User: How does this 79-residue minibinder sit on its target, a DUF5666 domain-containing protein from Mesorhizobium?

Target: MAKGIKVGDEVAITATVRRRVTEDRVSVSIPSYGFPHSIVDRTSTVKKGQHVELTGDVTQINGDLVTVNLGVPVTVNMDTLKLVTSYVPPKRKAPLVGLKKTGRASVT

Starting design: NYVLSEKEIAALKEFGRDMVDFKKENKGKEKAEEMMRKMIESTLWNFEGTIFEVSLLLEDGKVYAIARHRGQTFKLNLN

Co-folded model of the target and the binder:
């Protein structure tokens, strides 16, 4: 079902750690995505099966499919996404927006 | 012409092996196999800001990663 997500929104998706591939990189699985995804993680604390939250900006929507910039374009079902920051077009009220966010992978 | 660094070669091979492992992990699962057949045969992979298009090739019993970057193709033996 649609969740009011639009192009420009910052969204989050929960991925699952598959394994550490190097001291700096971890392989994860992303819901409804048919390839492994590689993320940078230098903490050395992630474990196989651990959930990690990845964030990025929506770049395209086609029906139930949403493309998110996670370092590369990744297309997933809209129902796997959580809104993090709604896109704010050219502003009319500055006081509601104190800080801009940038996309980053995160570990939950 | 783009020349792969030793670091890029090692990383591409590791990603290629991970694609093989991912495919094996999802083999025999009805939805996963159908999704893989319907998905693009390649995926984009970002290594330190450089984006490669990577796919797998089975040839003569050996598995290769095929990496493309800006129109140039690299064939990397995963065995």
């Amino acid at each position: 079902m649609a969740k009011g997500i639009k192009v420009g929104d910052e969204v989050a998706i929960t991925a699952t750690v598959r394994r550490r591939v190097t001291e700096d990189r971890v392989s994860v699985s992303i819901p409804s995505y048919g390839f492994p995804h590689s993320i940078v993680d230098r903490t050395s604390t992630v474990k196989k099966g651990q959930h990690v939250e990845l964030t990025g900006d929506v770049t395209q929507i086609n029906g139930d499919l949403v493309t998110v910039n996670l370092g590369v374009p990744v297309t997933v079902n809209m129902d796997t996404l959580k809104l993090v920051t709604s896109y704010v077009p050219p502003k009319r009220k500055a006081p509601l927006v104190g800080l801009k966010k940038t996309g980053r992978a995160s570990v939950t | 012409n783009y020349v792969l660094s030793e670091k890029e070669i090692a990383a591409l091979k590791e990603f290629g092996r991970d694609m093989v492992d991912f495919k094996k992990e999802n083999k025999g699962k009805e939805k996963a196999e159908e999704m893989m057949r319907k998905m693009i045969e390649s995926t984009l992979w970002n290594f330190e800001g450089t984006i490669f298009e990577v796919s797998l090739l089975l040839e003569d019993g050996k598995v290769y990663a095929i990496a493309r970057h800006r129109g140039q193709t690299f064939k990397l033996n995963l065995n």

Reply: It uses mainly its first helix and first strand. On the helix, Asp18 forms salt bridges with target Arg18 and Arg19, while Phe15, Met19 and Phe22 gather around the target loop bearing Phe35 and Pro36. On the strand, Thr43 meets that same loop, Leu44 rests on target Val72 and Pro73, and Asn46 and Phe47 reach target Arg25.

All structures and binding effects here are computed, not measured. Each variant is compared with the template, the best design so far.

User: What does D18V+L44R+N46Y do to binding?

Reply: It greatly impairs predicted binding. Valine cannot replace Asp18's salt bridges or its hydrogen bond to target Ser27. Arginine brings charge to Leu44's nonpolar contact, and tyrosine adds bulk where Asn46 bonds to the backbone of target Gly71. No reliable pose emerges, so these are inferred costs.

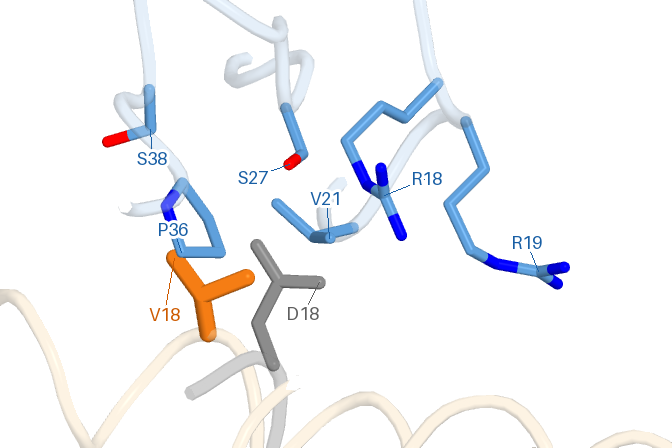
D18V near target Arg18, Arg19 and Ser27, with the old side chain gray, the new one orange and target residues blue. Throughout, dashed lines are the polar contacts of just the one model drawn; the text counts only contacts that most of the models share.

User: Is E41F+F47W worse at binding than the template?

Reply: No, they are predicted to be comparable, and the template stays. Binder loop position 41 only grazes target Phe35 as either residue. Trp47 lies against target Arg25 as Phe47 does, which suggests that either aromatic ring suits that arginine.

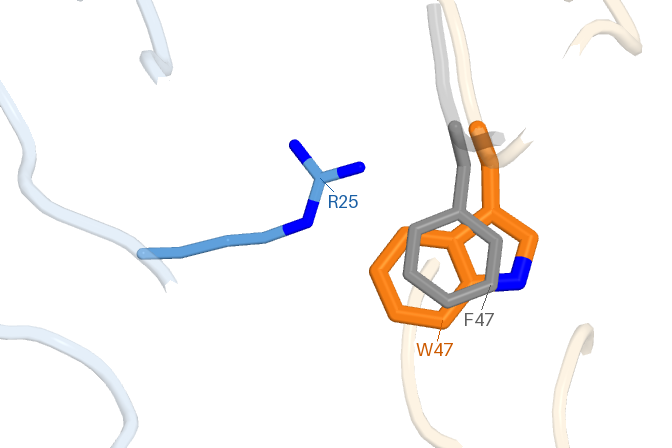
F47W beside target Arg25.

User: Is F22N+E41K+L44M an improvement or a regression?

Reply: A predicted regression. Binder Phe22 lies against target Arg18, Gly34, Phe35 and Pro36. Asparagine hydrogen-bonds to that glycine's backbone but loses target Phe35. Binder Met44 keeps leucine's partners and Lys41 stays marginal, so lost ring packing is the likeliest cause.

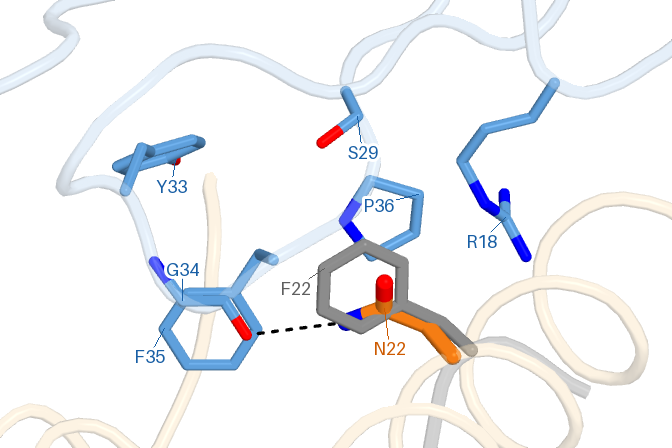
F22N among target Arg18, Gly34, Phe35 and Pro36.

User: Does D18Y+F22A make the binder less effective?

Reply: Yes, far less in the prediction, with no dependable placement on the target. Tyrosine removes the negative charge facing target Arg18 and Arg19, and alanine removes the ring covering the neighbouring loop. Both losses could matter.

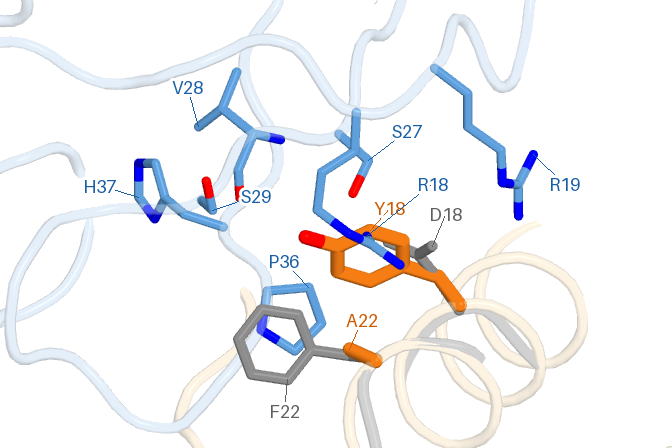
F22A and D18Y laid onto the template's pose, near target Arg18, Arg19 and Pro36.

User: Where does D18E+E41Y+T43L stand relative to the template?

Reply: Far behind in predicted binding, and its pose is uncertain. Glutamate keeps Asp18's charge but is one carbon longer, which may misalign it with the target arginines and Ser27. Leucine also drops Thr43's hydrogen bond to target Tyr33, and tyrosine enlarges binder position 41, so length alone cannot be blamed.

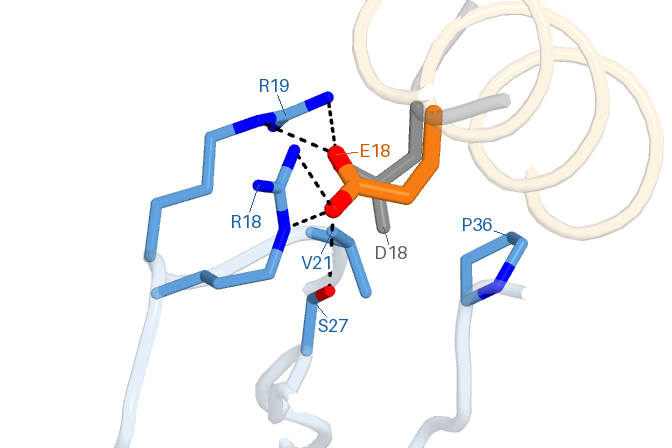
D18E near target Arg18, Arg19 and Ser27.

User: Explain how F15V+M39I affects binding.

Reply: It weakens modelled binding. Binder Phe15 rests on target Pro36, and valine may be too short to do the same. Met39, in a binder loop, has no lasting target contact, though a branched residue could reshape that loop. The variant's own contacts are unresolved.

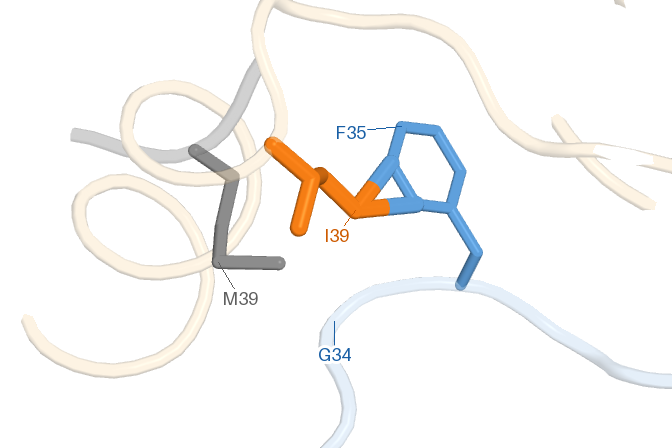
M39I with target Gly34 and Phe35.

User: Does E14W+D18W+W45M bind worse than the template?

Reply: Yes, it is predicted to be far worse, without a trustworthy pose. The helix trades two acids for bulky rings: Glu14, which touches target Val21, and Asp18, which pairs with the arginines. Binder Trp45 only brushes the target, so the helix swaps seem the more probable cause.

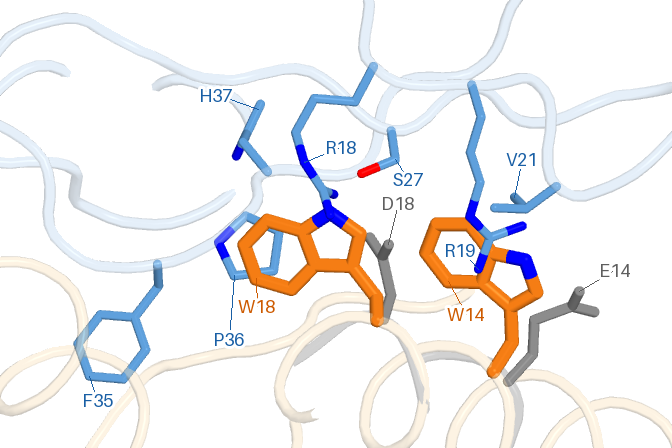
D18W and E14W laid onto the template's pose, near target Arg18, Arg19 and Val21.

User: Is F22V+S42Y+T43F a step forward or back?

Reply: A large step back, as computed. Valine offers the target loop less surface than binder Phe22. Meanwhile, large rings replace Ser42, which skims target Phe35, and Thr43, which sits against it. A gap in one place and crowding in another are plausible, but no firm pose confirms either.

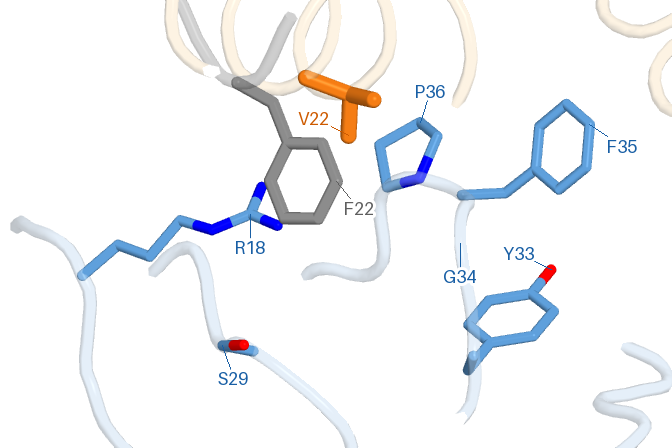
F22V beside target Gly34, Phe35 and Pro36.

User: Does F22W+E25D render the binder less effective?

Reply: Yes, it is expected to bind less well, and its placement is unclear. Tryptophan stays aromatic but may be too large for Phe22's spot on the target loop. Aspartate keeps Glu25's charge but may fall short of its salt bridge with target Arg18.

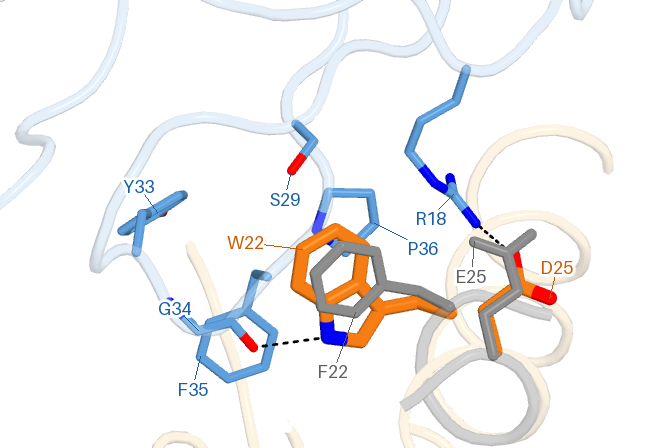
F22W and E25D near target Arg18, Phe35 and Pro36.

User: Where does D18G+N46L+F47I rank against the template?

Reply: Far below it in predicted binding, with no settled pose. Glycine removes Asp18's carboxylate and tends to loosen helices. On the binder strand, leucine lacks Asn46's polar amide near target Gly71, and isoleucine lacks Phe47's flat face for target Arg25. Any of these might contribute.

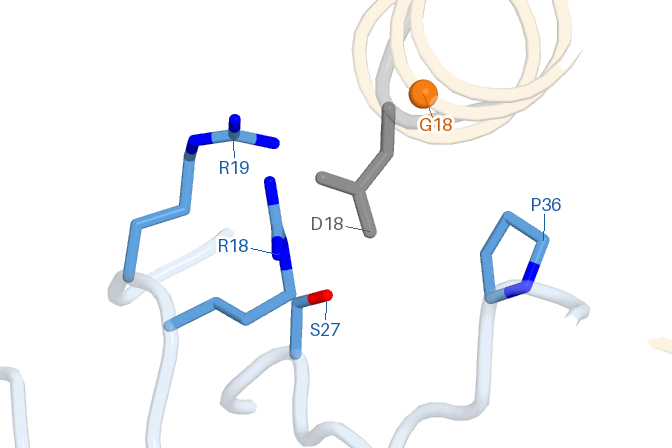
D18G near target Arg18, Arg19 and Ser27.

User: Is E14R+D21A+F22S worse than the template?

Reply: Yes, far worse by prediction. Replacing binder Glu14 and Asp21 makes the helix more positive near target Arg18 and Arg19, although Asp21 hardly reaches them. Serine gives up Phe22's ring. Without a reliable pose, poorer charge matching and lost packing remain inferences.

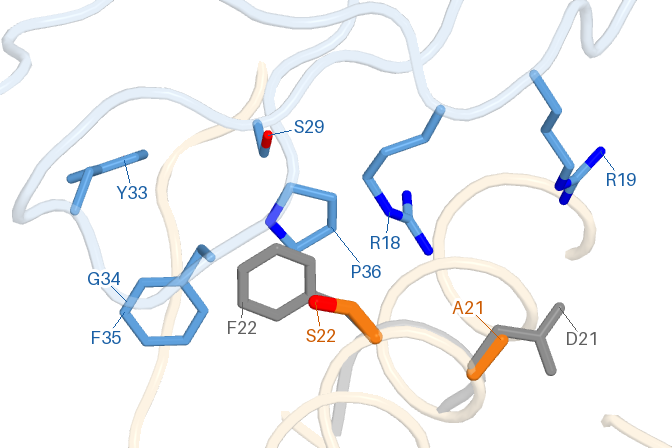
F22S and D21A laid onto the template's pose, near target Arg18, Arg19 and Phe35.

User: Is E14V+F22K+T43I a gain or a loss for binding?

Reply: A large predicted loss, and the new contacts cannot be assigned. Lysine puts a positive charge where binder Phe22 meets target Arg18 and the largely nonpolar loop, probably a poor match for both. The other swaps alter the residues facing target Val21 and Tyr33, with unknown individual effects.

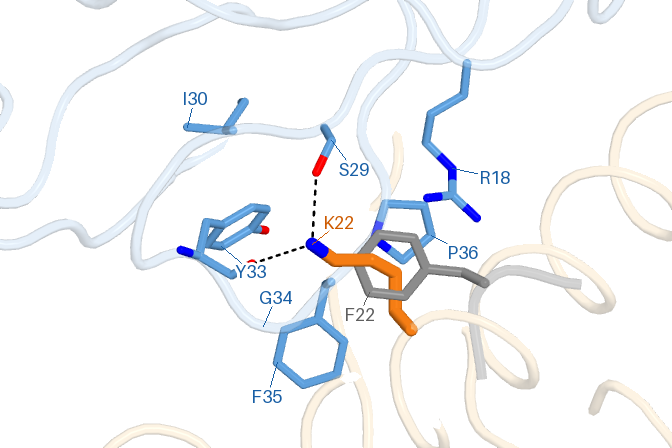
F22K among target Arg18, Phe35 and Pro36.

User: Does A11F+T50V make the binder less effective?

Reply: No, it is predicted to be far more effective, and it becomes the template. On the first helix, Ala11 makes no lasting contact, whereas Phe11 reaches target Thr22, Arg25 and Ser38. One turn along, binder Phe15 gains target Ser27, His37 and Ser38, while Asp18 loses its touch on target Pro36. The added ring seems to extend the packing across the target's strands. Position 50, on the binder's second strand, stays out of the interface, but valine favors strands and could help indirectly.

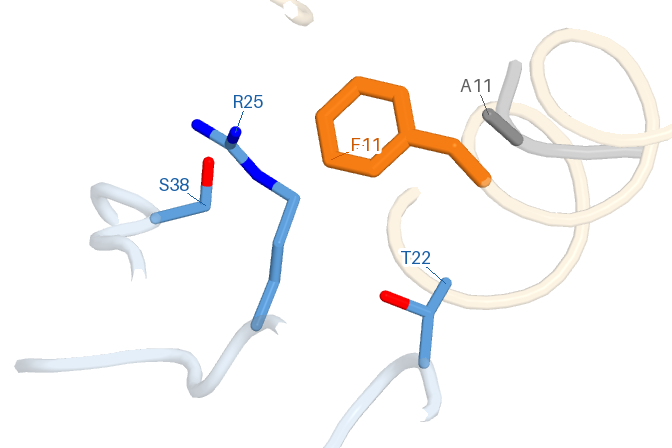
A11F with target Thr22, Arg25 and Ser38.

User: Where does V20L+K23Y+T43V stand relative to this template?

Reply: Far ahead in modelled binding, so all three swaps join the template. Binder Lys23 only skims target Gly34 and Phe35, while Tyr23 settles against that phenylalanine. Binder Val43 gives up threonine's hydrogen bond to target Tyr33 yet stays on Phe35, so the bond appears dispensable here. Position 20 has no steady target contact either way. A more hydrophobic surround for target Phe35 may explain the gain, though no swap is isolated.

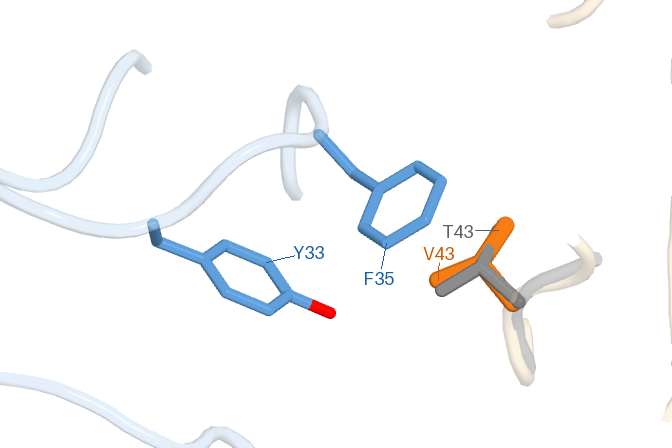
T43V beside target Tyr33 and Phe35.

User: What does D18S+L44I do to binding?

Reply: It sharply reduces predicted binding and leaves no convincing pose. In the template, Asp18 pairs with target Arg18 and Arg19, touches Val21 and hydrogen-bonds to Ser27. Serine is polar but shorter and uncharged. Isoleucine keeps Leu44's nonpolar character by target Val72 and Pro73, so the missing salt bridges are the stronger suspect.

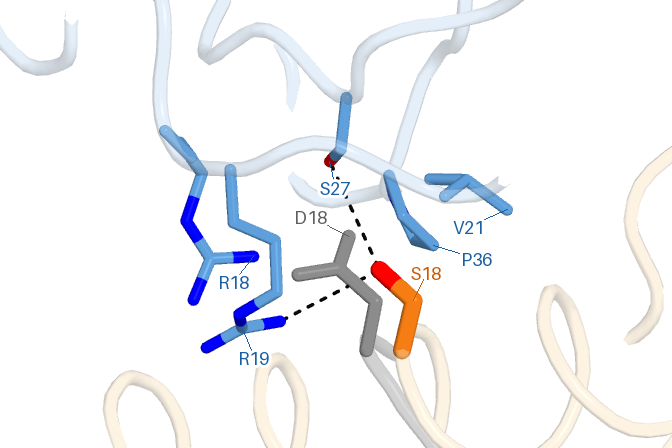
D18S near target Arg18, Arg19, Val21 and Ser27.

User: Is V43P+W45I+Q72K worse at binding than the template?

Reply: Yes, far worse as computed, so the template stays. Local contacts do not explain it: binder Pro43 still meets target Phe35, Ile45 grazes target Val72 as tryptophan does, and binder position 72 stays out of contact. Elsewhere, binder Phe15 loses target Ser27, His37 and Ser38, while binder Phe11, Asp18 and Ile51 gain target Val21, Pro36 and Val72, respectively. Proline lacks a backbone NH and may distort the strand, shifting the whole fit.

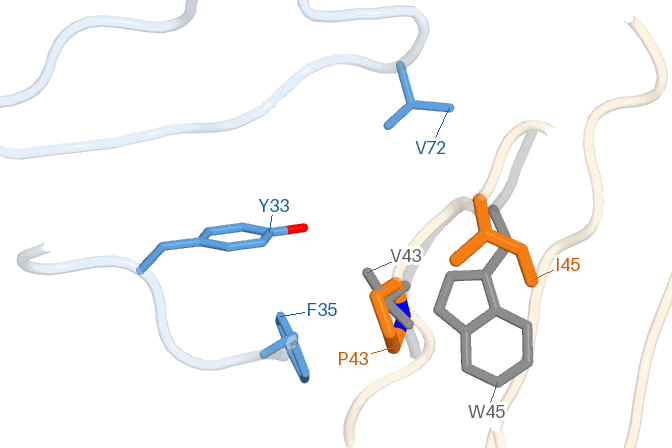
V43P and W45I with target Tyr33, Phe35 and Val72.

User: Which design ranks highest overall?

Reply: The one carrying A11F+V20L+K23Y+T43V+T50V. It is predicted to bind far better than the start, with a confidently modelled interface.

Final design: NYVLSEKEIAFLKEFGRDMLDFYKENKGKEKAEEMMRKMIESVLWNFEGVIFEVSLLLEDGKVYAIARHRGQTFKLNLN

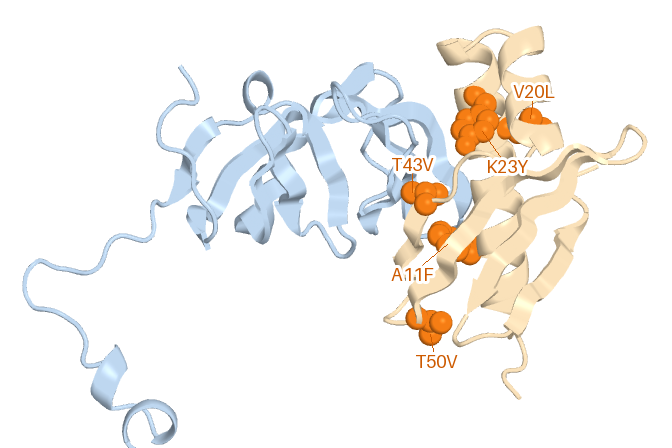
The final complex, with the target pale blue, the binder pale orange and side chains that differ from the start as orange spheres.

User: What does this target want from a binder?

Reply: The predictions favor acids facing target Arg18 and Arg19, centred on binder Asp18 and supported by Asp21 and Glu25. Every variant replacing Asp18 falls far behind, even with glutamate, though each carries other swaps too.

They also favor aromatic and nonpolar cover: binder Phe11 and Phe15 across the target's strands, and binder Met19, Phe22, Tyr23 and a compact Val43 around target Phe35. Along the binder strand, the best design keeps nonpolar Leu44 on target Val72 and Pro73, Asn46 bonded to target Gly71, and a ring at 47 against target Arg25.

With the caution that all swaps come in groups, the predictions argue against replacing Asp18 or Phe22, shrinking Phe15, adding positive charge near the target's arginines, or putting proline in the binder's first strand.